# Recognition of a yippee-like protein by a minibinder

An arginine on a loop marked one side of the binding site on the target, the eukaryotic Protein yippee-like. The site also offered an exposed strand edge, a hydrophobic patch and lysines. A 63-residue minibinder was varied against this surface.

Target sequence: MGKEFQEYLNCSQIYACEVCKAHLTSQSQLISKTFSGRFGRAFLFKTVINSKLGNPEEKILLSGLYIVRDLFCKSCDLLIGWKYDKAYEESQKYKEGKFILERNQIIKLEWDT

Starting binder sequence: DEDGEPRTFDAIMTRREERRLANGEGAEELIRQLARSERDRRAVEAGLRRARRMLRALFAREQ

This is the structural model for those sequences.
């Protein structure tokens, strides 16, 4: 009998909030590990759960102009990354709708089963 | 995680950091936070020059 949280992320490789260990996403949602954010490496994911978004803001990043939202852990309010709502540069459109998690704000959980 | 692909250097700056960058300040601190190698440093520096130019235009429009 599985618990509701593990039933939702029933996989062997999960990324969780570093502080409260809420499950945020899985290895299967990982798009890229080659991002660098404020505090080091950052990972781009298709979807993130157990989270909440801040207000959309127009921001100029090193790669161009975007509309982004801060991304918070819903359980403990830790700022864990951001979401790309819109990318104005054509070469950056693959980021739209996707989530960045800062590597230092997450921990990878693995199980043999 | 070395995979041979170019790194994407993005960072959410505070409004104060944006204004400092537009005024030619704070770039070295951002480079230290973002770059992990000499190749990274050159890429981050180029990105910050672009960002500074765009921020100056943005703030001029807000006046």
């Amino acid at each position: 009998m599985g618990k509701e949280f593990q039933e939702y992320l029933n996989c062997s490789q999960i990324y969780a909030c570093e502080v409260c260990k809420a499950h945020l996403t899985s290895q299967s949602q990982l798009i890229s590990k080659t991002f660098s954010g404020r505090f080091g490496r950052a990972f781009l994911f298709k979807t993130v759960i157990n989270s909440k978004l801040g207000n959309p803001e127009e921001k100029i990043l090193l790669s161009g102009l975007y509309i982004v939202r801060d991304l918070f852990c819903k359980s403990c309010d830790l700022l864990i990354g951001w979401k790309y709502d819109k990318a104005y540069e054509e070469s950056q459109k693959y980021k739209e709708g996707k989530f960045i998690l800062e590597r230092n704000q997450i921990i990878k959980l693995e199980w043999d089963t | 995680d070395e995979d041979g692909e170019p790194r994407t250097f993005d960072a959410i700056m505070t409004r104060r950091e944006e204004r400092r960058l537009a005024n030619g300040e704070g770039a070295e601190e951002l480079i230290r936070q973002l770059a992990r190698s000499e190749r990274d440093r050159r890429a981050v520096e180029a990105g910050l020059r672009r960002a500074r130019r765009m921020l100056r235009a943005l703030f001029a429009r807000e006046q």

In the starting model, the binder's N-terminal loop paired its backbone with target Thr34 and Ser36. Binder Glu17 in helix 1 and Gln33 in helix 2 met the arginine, Arg38, while helix 3 covered target Ile60, Leu62 and Leu65.

Every structure and every effect on binding described here came from computation, not from experiment. Each candidate carried substitutions in the binder and was compared with the incumbent, the best design up to that point.

## p.Ile12Val

Shortening this loop residue left predicted binding unchanged, and the incumbent stayed. Ile12 had rested against target Leu61 and Trp82, with its backbone hydrogen-bonded to Arg38. Valine kept only the Trp82 contact, suggesting that a smaller branched hydrophobe sufficed.

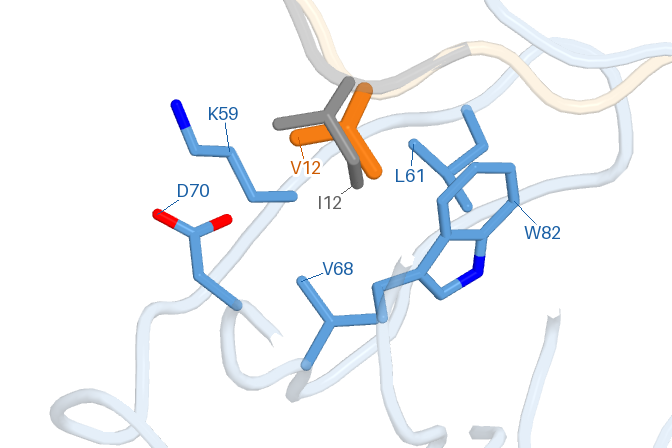
The p.Ile12Val site, with the old side chain gray, the new one orange, and target residues including Leu61 and Trp82 blue. Here and below, any dashes link polar atoms that lie close in one sampled model; the text goes by what most predictions agree on, which may be fewer bonds.

## p.Phe9Asn

Asparagine was predicted to be tolerated, but was not adopted. Like phenylalanine, it lay against target Ser36, and it also reached Leu62. This loop position apparently did not need an aromatic ring.

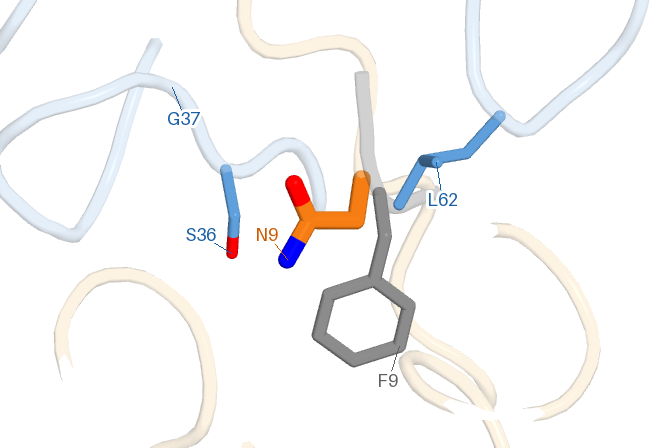
The p.Phe9Asn site beside target Ser36, Gly37 and Leu62.

## p.Leu58Arg

This candidate ranked higher and became the incumbent. In helix 3, leucine had only grazed target Ile60. Arginine settled against that residue and formed a salt bridge with target Glu58. Its long aliphatic stem and charged tip probably suited a spot where hydrophobic surface bordered an acid.

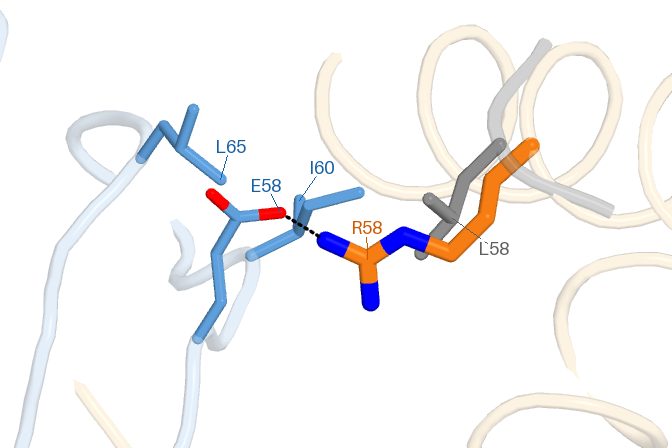
The p.Leu58Arg site with target Glu58, Ile60 and Leu65.

## p.Glu38Pro

Predicted binding improved, and the proline was carried forward. Neither residue at this helix 3 position made lasting contact with the target, so the contacts did not explain the gain. Proline restricts the backbone and may have favored a useful binder conformation.

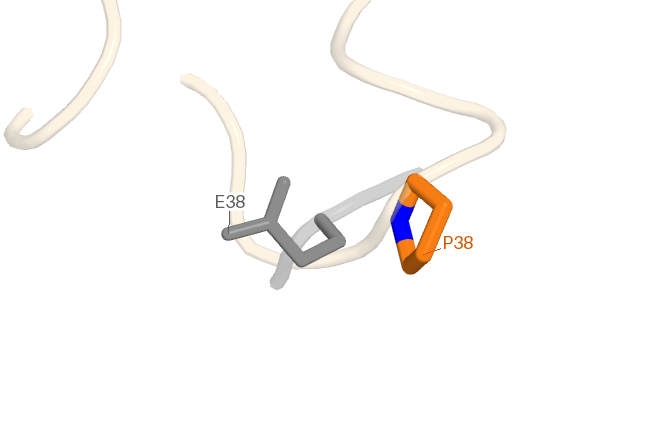
The p.Glu38Pro site, with no target residue near enough to be drawn.

## p.Ala51Gly

Glycine was predicted to be severely damaging and was rejected. Ala51 in helix 3 had only brushed target Ile60 and Leu61; glycine retained just the faint Ile60 contact. Among other shifts, binder Leu34 lost its contacts with target Gly37 and Leu62. Glycine forms helices poorly, so removing the methyl group may have loosened the helix or its seating.

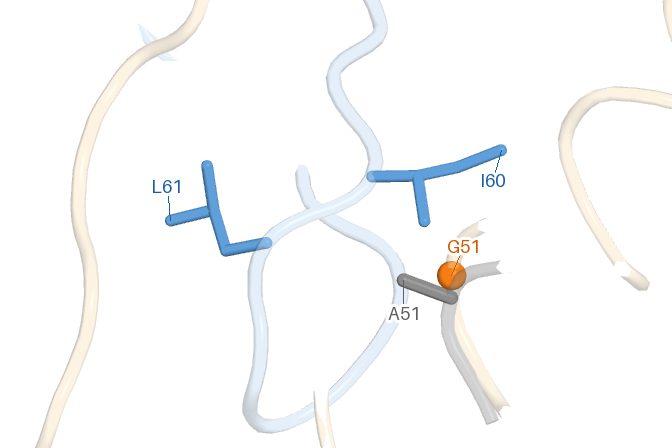
The p.Ala51Gly site facing target Ile60 and Leu61.

## p.Ala11Pro

This loop substitution was predicted to be advantageous and entered the incumbent. Proline preserved alanine's contact with target Arg38 and added one with Leu62, although the backbone of binder Ile12 lost its hydrogen bond to Arg38. The ring plausibly stiffened the loop while supplying nonpolar surface to the leucine.

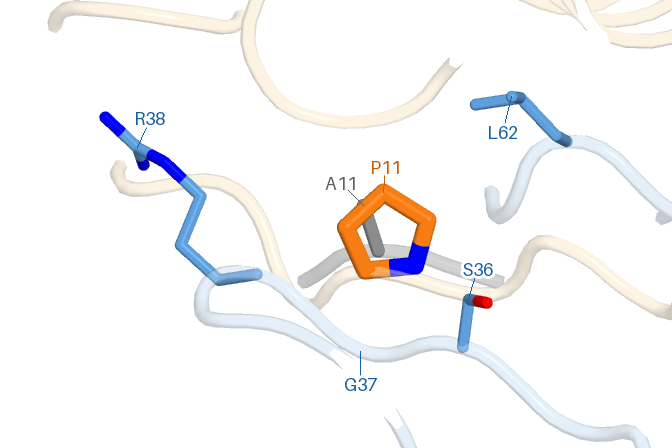
The p.Ala11Pro site among target Ser36, Gly37, Arg38 and Leu62.

## p.Asp1Ser + p.Leu55Tyr

Together these left predicted binding unchanged, and neither was kept. At the N-terminus, serine gave up aspartate's marginal contact with target Arg41. In helix 3, tyrosine lay against target Ile60 as leucine had, and also hydrogen-bonded to its backbone. Nearby contacts rearranged, with binder Arg50 losing its salt bridge to target Glu89, so gains and losses may have cancelled.

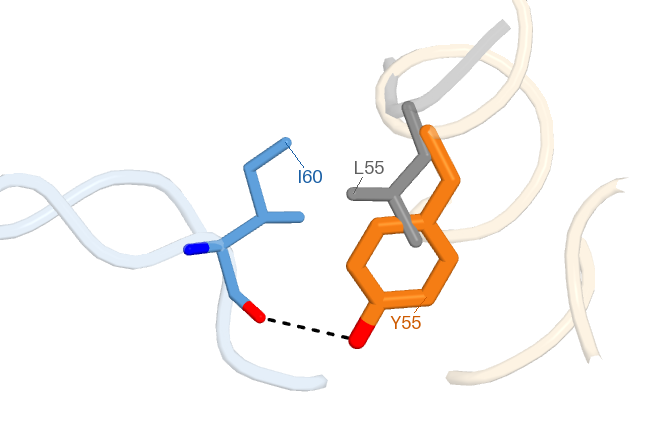
The p.Leu55Tyr site next to target Ile60.

## p.Arg50Lys

The lysine candidate ranked level with the incumbent, which was retained. From helix 3, lysine reproduced arginine's salt bridge with target Glu89 and its hydrogen bond to the Ser63 backbone, losing only the packing against Glu89. Either long cation seemed adequate.

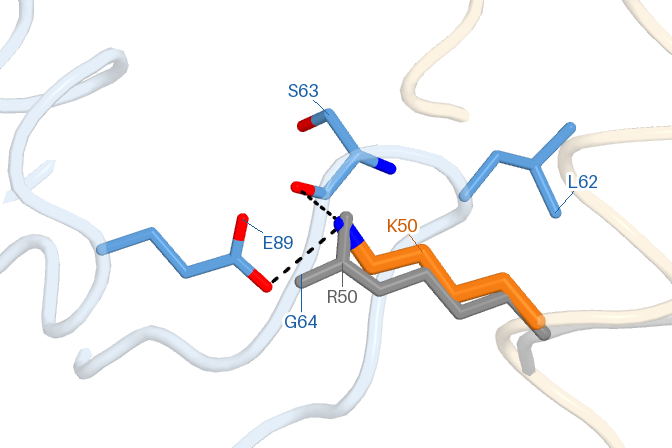
The p.Arg50Lys site near target Ser63 and Glu89.

## p.Thr8Val

Predicted binding was unaffected, and threonine stayed. Both residues formed backbone hydrogen bonds with target Thr34 and Ser36 and leaned on Phe35. Valine has nearly the shape of threonine, and the pairing used main-chain atoms, which probably made the hydroxyl dispensable at this loop position.

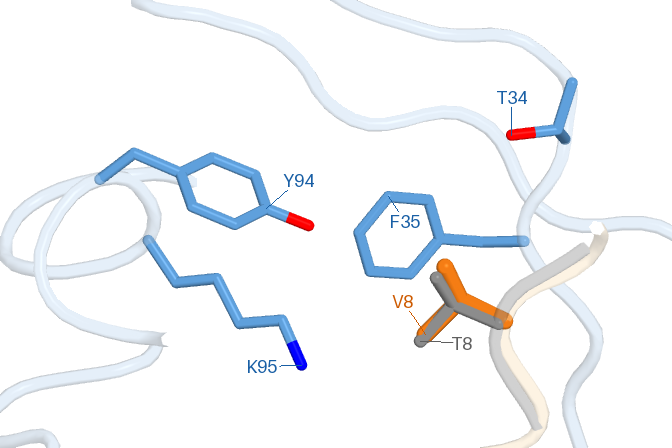
The p.Thr8Val site with target Thr34, Phe35, Tyr94 and Lys95.

## p.Ala57Glu

Glutamate was predicted to be tolerated, without displacing the incumbent. Neither it nor alanine engaged the target from this helix 3 position, so the added charge presumably found no partner across the interface.

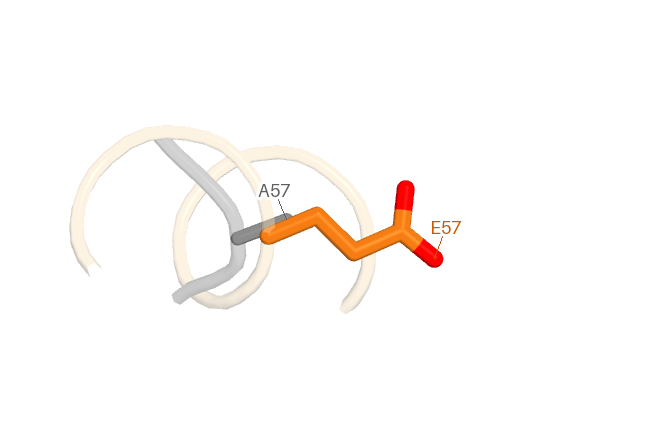
The p.Ala57Glu site, too far from the target for any of its residues to appear.

## p.Pro11Tyr

This candidate ranked far lower, and proline was retained. Tyrosine still lay against target Arg38 and added a hydrogen bond to it, while binder Ile12 regained its backbone bond to the same residue. The contact with target Leu62 disappeared, however. Extra hydrogen bonding apparently could not replace the fit and rigidity of proline.

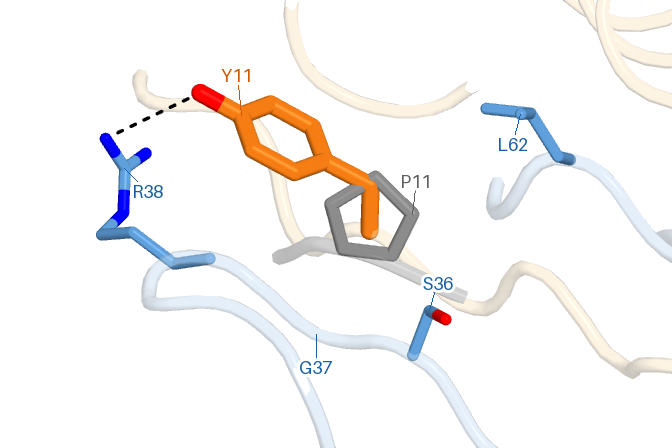
The p.Pro11Tyr site beside target Arg38 and Leu62.

## p.Gly26Leu + p.Val44Leu

The pair improved predicted binding, and both leucines joined the incumbent. In helix 2, Leu26 came just within reach of target Arg38, which glycine had not. In helix 3, Leu44 skimmed target Leu62 much as valine had.

Elsewhere, binder Leu30 gained packing against target Arg38 and binder Ala51 against target Leu62. Binder Arg7 moved away from the like-charged target Arg41, although it and binder Arg50 lost hydrogen bonds. The benefit may have come from a subtle reseating of the helices, and could not be assigned to either substitution alone.

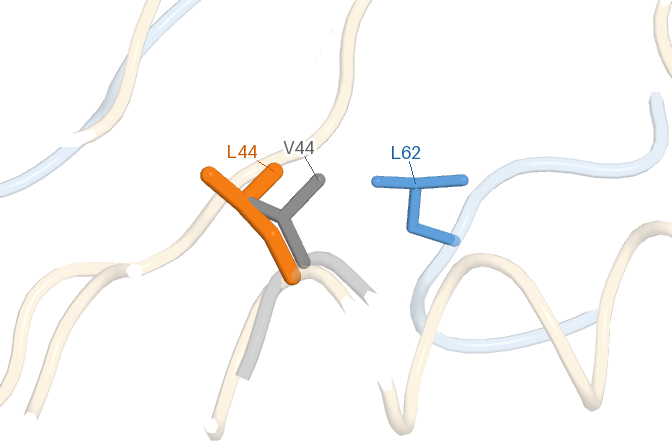
The p.Val44Leu site opposite target Leu62.

## p.Pro11Ser

Serine sharply reduced predicted binding and was discarded. It touched target Gly37 and Arg38 but lacked proline's contact with Leu62, and binder Ala51 also lost its packing there. Alanine, tyrosine and serine had all missed Leu62 and ranked below proline, supporting a role for that contact, for backbone restraint, or for both.

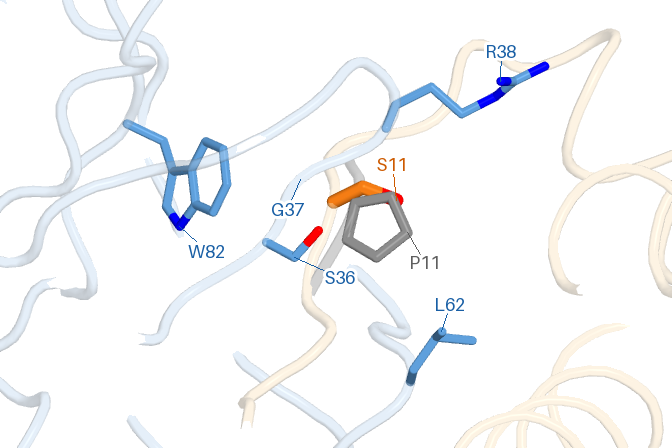
The p.Pro11Ser site with target Gly37, Arg38 and Leu62.

## p.Leu55Arg

Arginine at this helix 3 position ranked lower, so leucine remained. It kept the contact with target Ile60 and added a hydrogen bond to that residue's backbone, just as tyrosine had in a tolerated candidate. Contacts alone therefore did not explain the decline. A charge may have been unfavorable on this part of the hydrophobic patch, or so near binder Arg58.

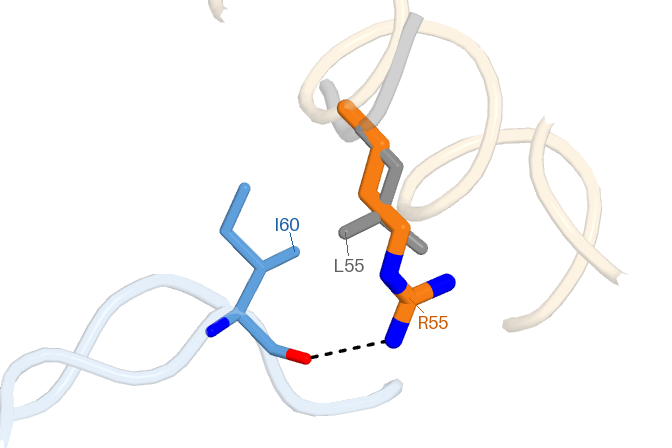
The p.Leu55Arg site against target Ile60.

## p.Asp10Thr

This loop substitution was predicted to be highly damaging and was not kept. Aspartate had formed a salt bridge with target Lys95, hydrogen-bonded to Tyr84 and to the side chain and backbone of Ser63, and touched Leu61. Threonine preserved only the backbone pairing with target Ser36 and gained contact with Trp82. A neutral hydroxyl evidently could not replace a carboxylate amid these hydrogen-bond donors.

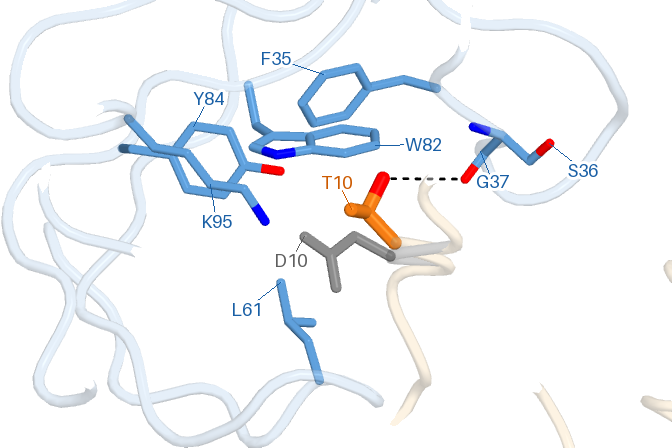
The p.Asp10Thr site among target Ser36, Leu61, Trp82, Tyr84 and Lys95.

## p.Glu17Ile

Predicted binding was greatly reduced, and the incumbent stood. Glu17 in helix 1 had formed a salt bridge with target Arg38, which isoleucine could not supply. That loss was a plausible cause, but the candidate could not be placed reliably on the target, leaving its contacts unknown.

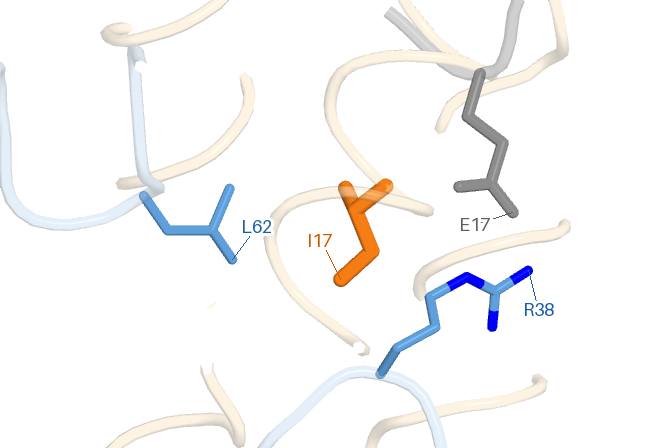
The p.Glu17Ile variant laid onto the earlier design's pose, with target Arg38 and Leu62.

## p.Glu29Asp

The shorter acid made no appreciable difference to predicted binding and was not adopted. Glutamate in helix 2 had made glancing contact with target Arg38, whereas aspartate made none that persisted. This position seemed peripheral to recognition of the arginine.

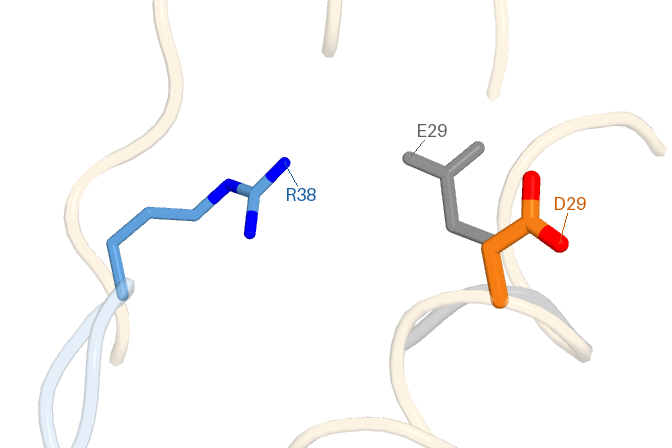
The p.Glu29Asp site near target Arg38.

## p.Thr8Val + p.Met13Glu

This combination ranked far below the incumbent and was rejected. Val8 again preserved threonine's contacts. Glu13, in the same loop, kept methionine's backbone hydrogen bond to target Lys59 and gained a salt bridge with Arg38, while binder Ala51 lost its packing against target Leu62.

Because p.Thr8Val alone had been tolerated in an earlier incumbent, p.Met13Glu was the likelier cause. The contacts did not account for so large a decline, but the new carboxylate may have been costly to desolvate or have competed with binder Glu17 for the arginine.

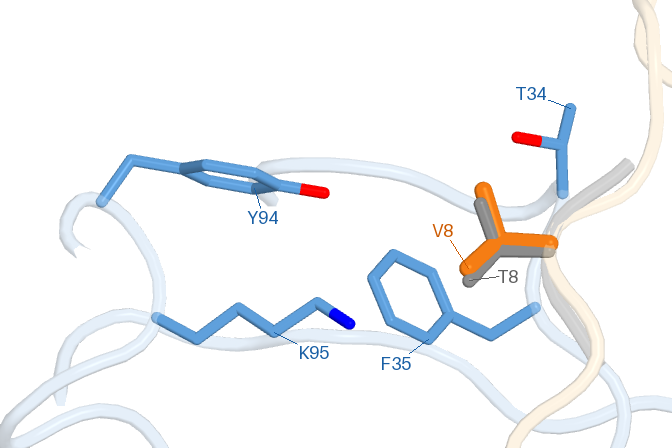
The p.Thr8Val site in the paired candidate, with target Thr34, Phe35, Tyr94 and Lys95.

## The final design

The best design carried p.Ala11Pro + p.Gly26Leu + p.Glu38Pro + p.Val44Leu + p.Leu58Arg. It ranked far higher than the starting binder, and its interface was predicted with confidence.

Final binder sequence: DEDGEPRTFDPIMTRREERRLANGELAEELIRQLARSPRDRRALEAGLRRARRMLRARFAREQ

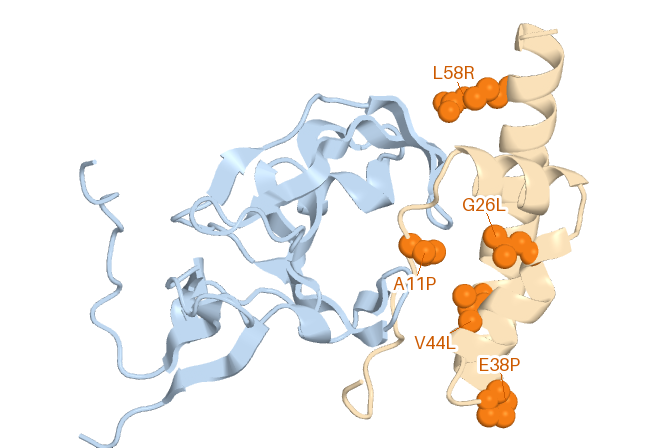
The whole final complex, with the target pale blue, the binder pale orange and the side chains that differ from the start as orange spheres.

## What the predictions favored against this target

The predictions favored a binder loop paired with target Thr34 and Ser36, presenting Asp10 to the polar cluster of target Ser63, Tyr84 and Lys95. Proline was preferred at binder position 11, spanning target Arg38 and Leu62, and either isoleucine or valine served at position 12 against target Trp82. Target Arg38 was held by the binder's acidic Glu17, polar Gln33 and nonpolar Leu30. Binder Glu18 paired with target Lys59 but was never varied.

Along helix 3, the favored binder covered target Ile60 and Leu62 with nonpolar Leu48, Ala51, Met54 and Leu55, and placed Arg58 at the rim beside target Glu58. Binder Pro38 and the Leu26 and Leu44 pair appeared to help largely indirectly, while positions 8, 9, 29, 50 and 57 accepted the alternatives tried.

The predictions argued against removing the binder's carboxylates at 10 or 17, replacing Pro11, or introducing glycine at 51, arginine at 55 or, probably, glutamate at 13. An added hydrogen bond or salt bridge did not by itself signal better predicted binding, since several lower-ranking candidates had gained one.